Editing a nanobody against homeodomain-only protein

The surface this nanobody covers on homeodomain-only protein from teleost fish has two parts: a loop near the target's N-terminus and the neighboring faces of its helices. Together they present a mixture of nonpolar, polar and charged side chains. All structures here are predictions, and each change in binding is a model's assessment of a predicted interface, not a measurement.

Target sequence: MSANGNAALGVRLTEDQVKVLEENFTKVSKHPDETTLMLIAAECGLSEEQTAVWFRMRNAQWRKAEGLPAELGSVKD

Starting nanobody: QVQLVESGGGLVQSGDSLRLSCTASGRSFDILGFGWYRQAPGKRRELVADIGVLGGTNYADSVKGRFTISRDNTKDTVYLQMNSLKPEDTAVYYCNAQDIFTAKEYWGKGTQVTVSS

Residues are numbered sequentially along each chain, not by an antibody scheme. Edits always refer to the nanobody, whose binding loops are CDR1, CDR2 and CDR3. Each variant is built on the current lead and compared with it, beginning with the starting design.

1. Problem: What happens when D30S and G33D are made together in CDR1? Solution: The variant ranks lower and is set aside. In the current lead, D30 only grazes target M57 and K76, and G33 has no consistent partner. The variant cannot be placed on the target with confidence, so its contacts offer no explanation, and neither edit can be blamed alone.

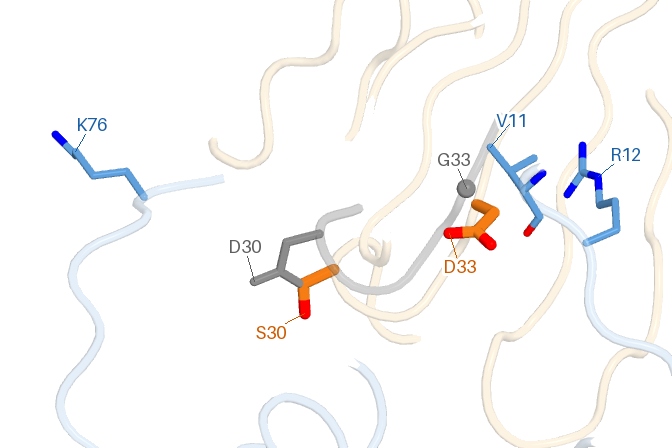
G33D and D30S are shown with target V11, R12 and K76, with old side chains in gray, new ones in orange and target residues in blue. The close-ups each come from a single predicted structure, whose polar contacts are dashed; the text follows the consensus of the predictions, so the two can differ.

2. Problem: How does F101L in CDR3 affect the complex? Solution: Predicted affinity increases, and this variant becomes the current lead. Leucine rests against target W54, M57, R58 and Q61, just as phenylalanine does. Unchanged partners do not explain the gain, though a smaller, branched side chain may fit this helical surface more comfortably than a flat ring.

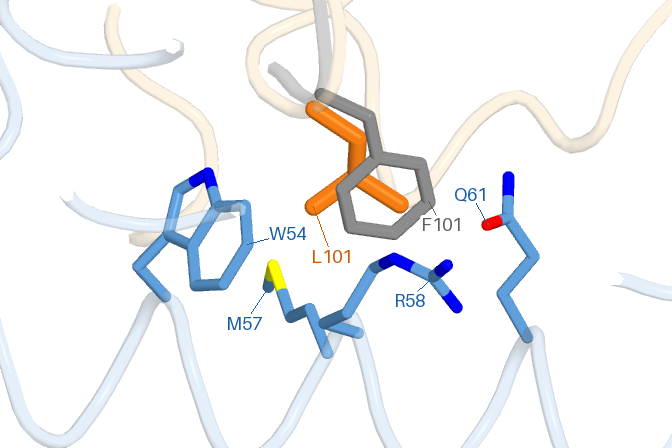
F101L is shown with target W54, M57, R58 and Q61.

3. Problem: What does G56N do in CDR2? Solution: The ranking is essentially unchanged, so glycine stays. G56 lightly brushes target A7 and G10, whereas asparagine hydrogen-bonds to the G10 backbone. The nanobody also shifts: its I31 gains packing on target M57 and its D50 on target V11, while its V53 loses target L9. These gains and losses may roughly cancel.

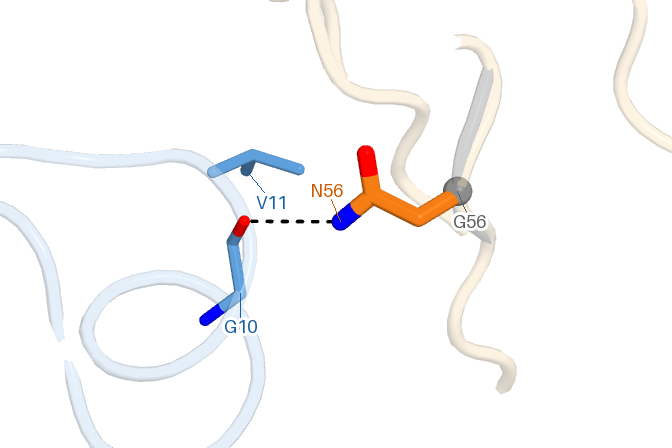
G56N is shown with target G10 and V11, with the old binder laid onto the new pose.

4. Problem: What follows from V53R in CDR2? Solution: The edit is strongly disfavored by the calculation and is dropped. The nanobody's V53 sits against target L9 and M57, both nonpolar. With arginine, no reliable binding arrangement emerges. A long, charged side chain is plausibly a poor match for that greasy spot.

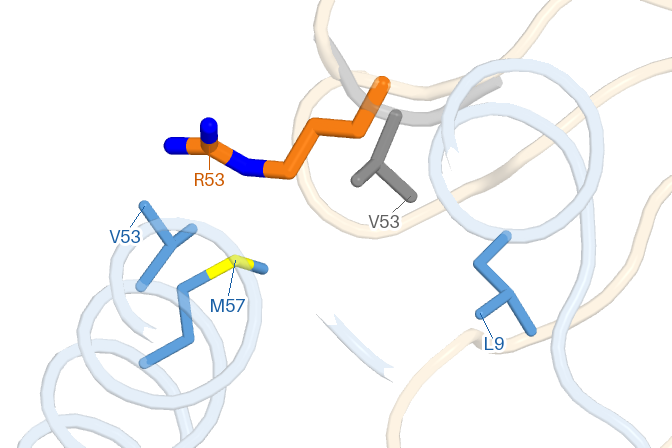
V53R is shown with the target's L9, V53 and M57.

5. Problem: How does the complex respond to G33K in CDR1? Solution: Predicted affinity decreases sharply, and the current lead stands. G33 makes only glancing contact with target R12, and the lysine variant has no dependable placement. Crowding or repulsion from the arginine could contribute, but this remains an inference.

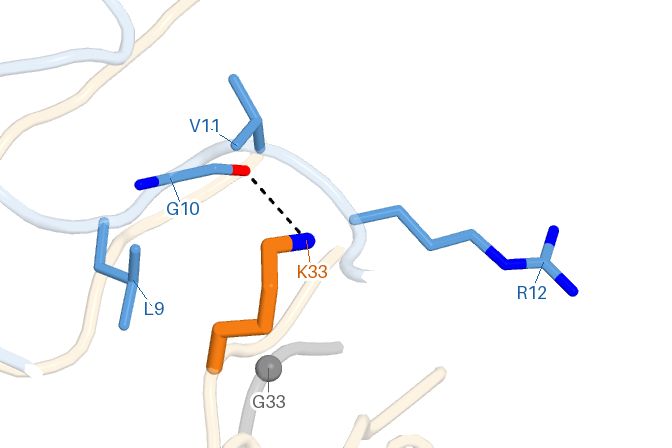
G33K is shown with target L9, G10, V11 and R12.

6. Problem: What is the effect of pairing G56S in CDR2 with Q98F in CDR3? Solution: The pair is predicted to destabilize the complex and is not kept. Serine loses the faint contacts of G56 with target A7 and G10. Q98 lies against target R12 and hydrogen-bonds to the L13 backbone; phenylalanine packs on both residues but cannot supply that bond. Its loss may matter, even though the nanobody's E105 gains a salt bridge to R12, but the edits are not tested separately.

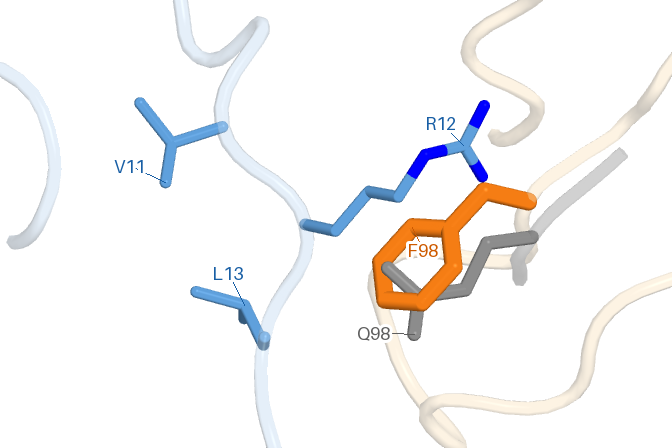
Q98F is shown with target V11, R12 and L13.

7. Problem: How do V53W in CDR2 and L101V in CDR3 fare together? Solution: This variant ranks lower, so both edits are discarded. Tryptophan trades valine's contacts with target L9 and M57 for packing on target G10 and V53, plus hydrogen bonds to the G10 backbone. At position 101, the shorter valine keeps target R58 but loses W54, M57 and Q61. The nanobody moves, bringing its D50 against target V11 and its I100 against target L13. The new contacts seem not to repay the lost grip on the helix, although neither edit is isolated.

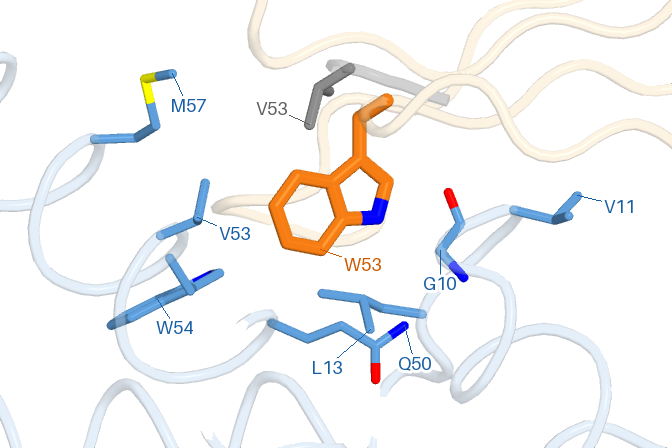
V53W is shown with the target's G10, V11, L13, Q50, V53, W54 and M57.

8. Problem: What does G35F in CDR1 change? Solution: It is predicted to stabilize the complex and joins the current lead. Glycine hardly reaches target R12, while phenylalanine packs against it, and the nanobody's E105 gains a salt bridge to the same arginine. Aromatic rings suit arginine's flat, positively charged end and its hydrocarbon stem, so the ring may help hold R12 in place.

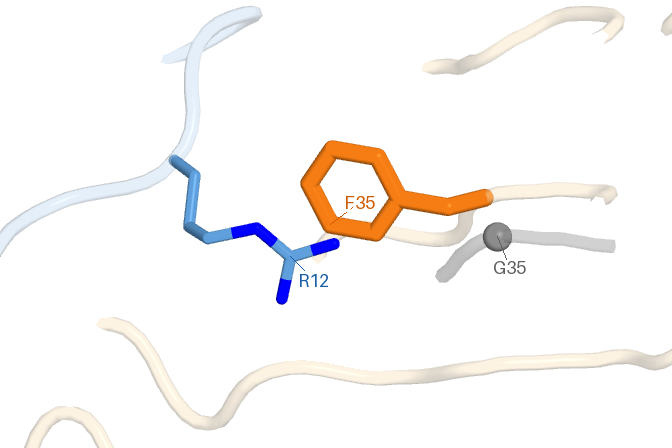
G35F is shown with target R12.

9. Problem: What comes of combining I31Y and F34L in CDR1? Solution: The calculation favors the pair, and both edits are carried forward. I31 packs on target M57; tyrosine keeps that contact, extends to target Q61 and hydrogen-bonds to its backbone. Neither residue at position 34 contacts the target consistently. The wider reach of Y31 is an appealing explanation, but F34L could contribute indirectly by shaping the loop.

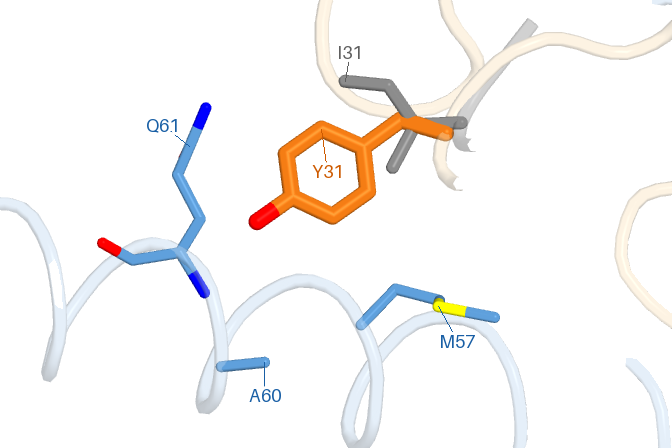
I31Y is shown with target M57, A60 and Q61.

10. Problem: How does G33A in CDR1 compare with the current lead? Solution: Predicted affinity stays about level, and glycine is retained. G33 now skims target L9, and alanine skims both L9 and G10. Taken with the aspartate and lysine variants, this suggests that the position accepts a methyl group more readily than a larger, charged side chain.

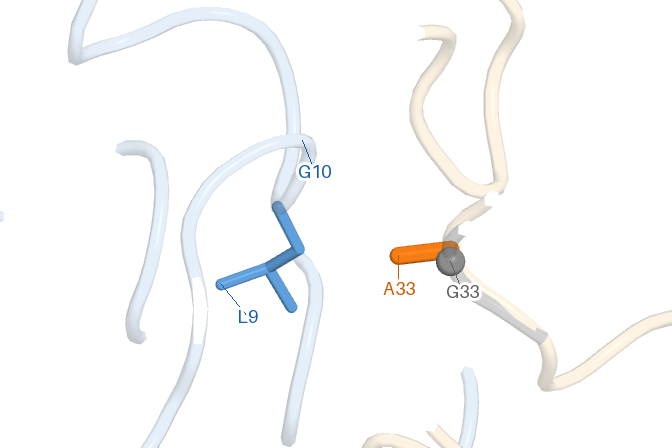
G33A is shown with target L9 and G10.

11. Problem: What is the result of N96G in CDR3? Solution: Predicted affinity decreases, so asparagine remains. N96 hydrogen-bonds to target R12, whereas glycine has no lasting contact with the target. Losing this polar partner for the arginine probably accounts for the drop, and glycine may also loosen the base of the loop.

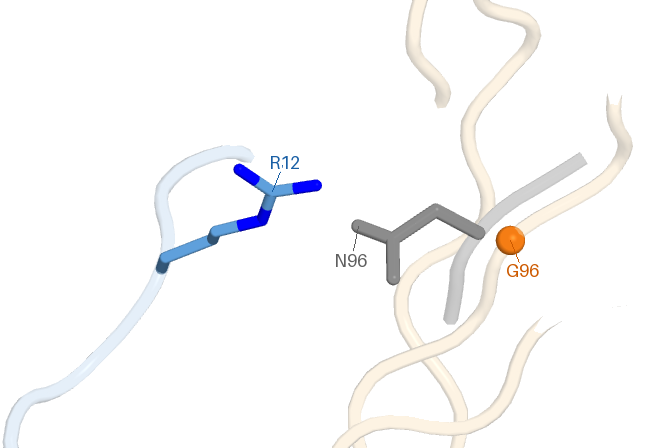
N96G is shown with target R12.

12. Problem: What happens when Y31I and F35G restore the starting residues at these CDR1 positions? Solution: The variant ranks far lower and is abandoned. Isoleucine only brushes target M57 and Q61, losing tyrosine's packing and its hydrogen bond to the Q61 backbone. Glycine gives up the ring's contact with target R12. The nanobody shifts, and its D50 meets target V11. Weakening contacts with the helix and the loop at once may explain the size of the loss.

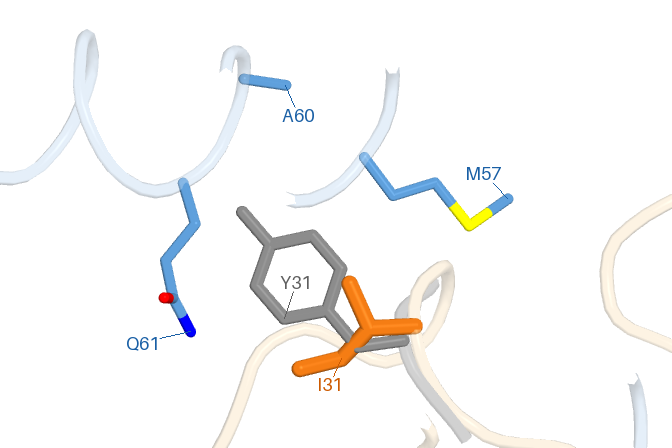
Y31I is shown with target M57, A60 and Q61.

13. Problem: What does Y31F in CDR1 do to the prediction? Solution: The ranking holds about steady, and tyrosine stays. Phenylalanine lacks the hydrogen bond to the target Q61 backbone, but still packs on M57 and Q61 and adds A60. The ring therefore appears more important than the hydroxyl, although the added packing may offset the missing bond.

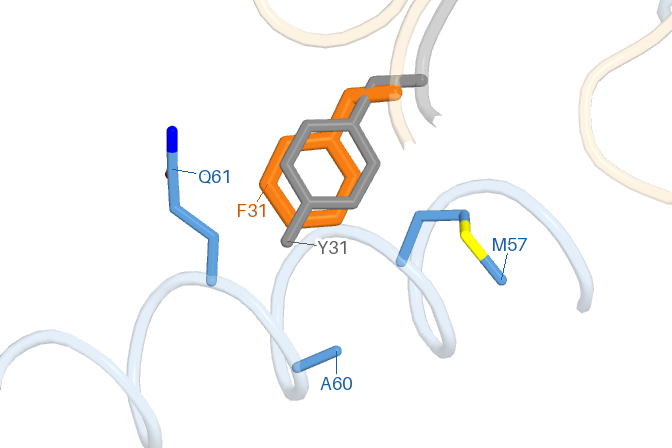
Y31F is shown with target M57, A60 and Q61.

14. Problem: How does T102A in CDR3 fare? Solution: It is predicted to destabilize the complex greatly and is rejected. Threonine and alanine both make only marginal contact with target V18, so the contacts do not explain the result. Threonine may support the shape of the loop that presents the nanobody's I100 and L101.

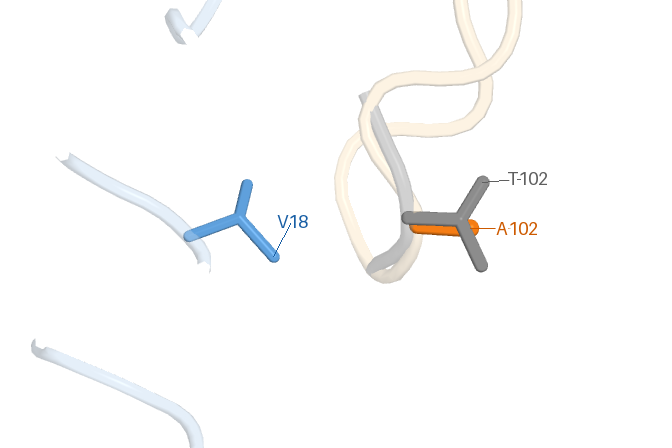
T102A is shown with target V18.

15. Problem: What follows when L34F accompanies F35G in CDR1? Solution: The calculation disfavors this combination, leaving the current lead in place. L34 has no regular target partner, while F35 packs on target R12. In the variant, the nanobody shifts and both F34 and G35 merely graze R12. A ring at position 34 apparently cannot stand in for one at 35, consistent with the gain from G35F alone.

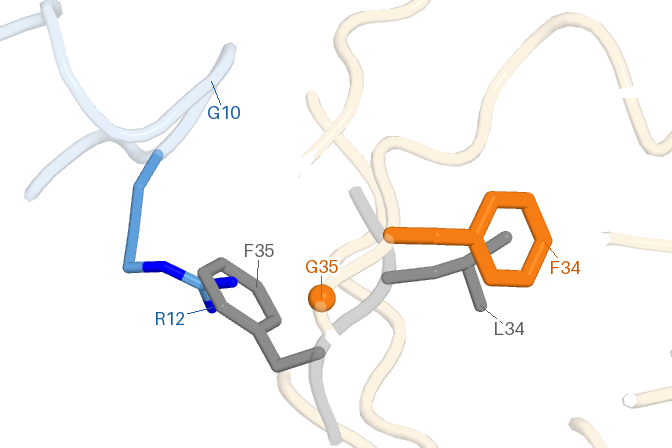
F35G and L34F are shown with target G10 and R12.

16. Problem: What is the effect of I100M in CDR3? Solution: The variant ranks lower, and isoleucine is kept. Both residues hydrogen-bond through their backbone to target W54. Isoleucine packs on target L9, however, while methionine turns to target L13, which the nanobody's Q98 now also packs against. The compact, branched isoleucine may suit this site better than a flexible chain that gives up L9.

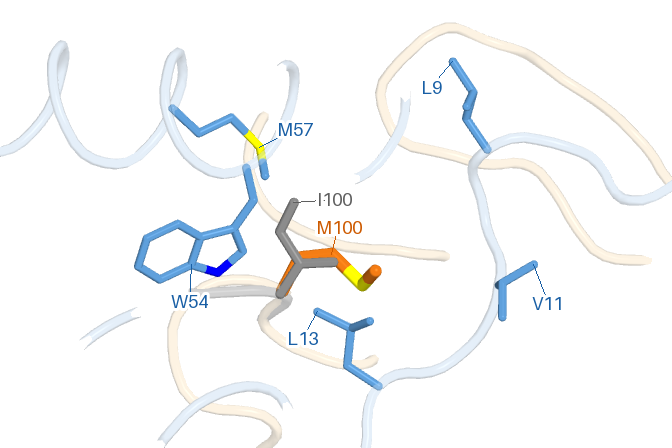
I100M is shown with target L9, V11, L13, W54 and M57.

17. Problem: How does the complex respond to T102R in CDR3? Solution: Predicted affinity falls steeply, so threonine stays. Threonine scarcely meets target V18, and arginine is equally peripheral to V18 and Q61. Again the contacts leave the loss unexplained. Since both a smaller and a larger replacement fare badly, threonine may have a specific role in the loop's structure.

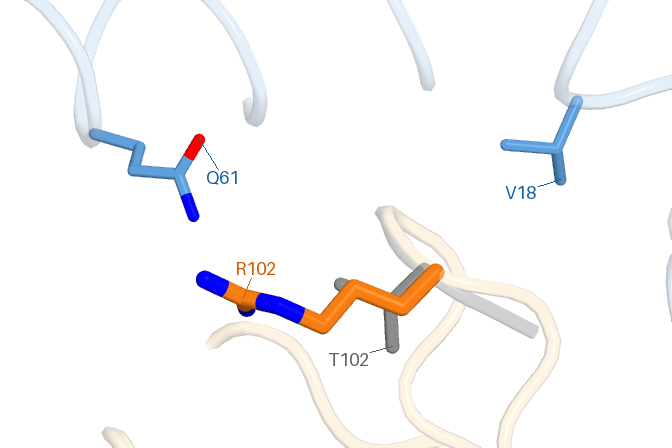
T102R is shown with target V18 and Q61.

The best design overall is the lead established by variant 9, carrying I31Y, F34L, G35F and F101L. It ranks far higher than the starting nanobody, and its interface is predicted with moderate confidence.

Final nanobody: QVQLVESGGGLVQSGDSLRLSCTASGRSFDYLGLFWYRQAPGKRRELVADIGVLGGTNYADSVKGRFTISRDNTKDTVYLQMNSLKPEDTAVYYCNAQDILTAKEYWGKGTQVTVSS

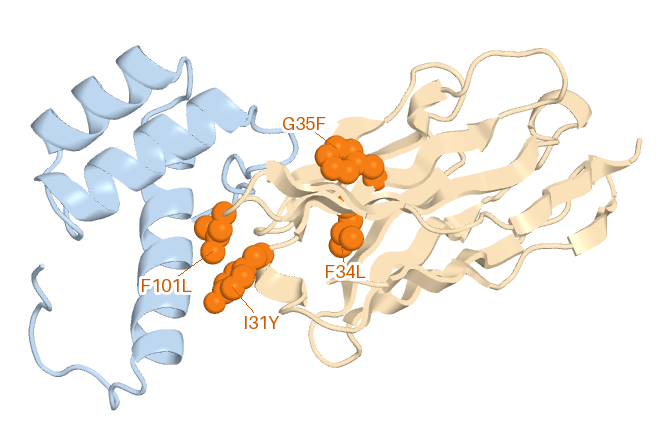
The whole final complex is shown with the target in pale blue, the binder in pale orange and side chains that differ from the start as orange spheres.

On the target's loop, the predictions favor surrounding R12 with complementary side chains. In the final model the nanobody supplies an aromatic ring at F35, hydrogen bonds from N96 and framework Y37, and a salt bridge from E105. Its Q98 packs on R12 while bonding to the target L13 backbone.

On the helix spanning target V53 to Q61, the predictions favor well-fitted nonpolar groups: leucine at nanobody position 101, tyrosine or phenylalanine at 31, and valine at 53, with the neighboring L54 resting on target V53. Isoleucine at 100 links the two parts of the site through target L9 and W54, while the nanobody's A103 covers target E15.

The calculations favor keeping nanobody position 33 small and uncharged and retaining threonine at 102, despite its sparse contacts. They argue against arginine at 53, methionine at 100 and glycine at 35 or 96. The combinations containing Q98F, or V53W with L101V, are also disfavored, though their individual edits remain unresolved.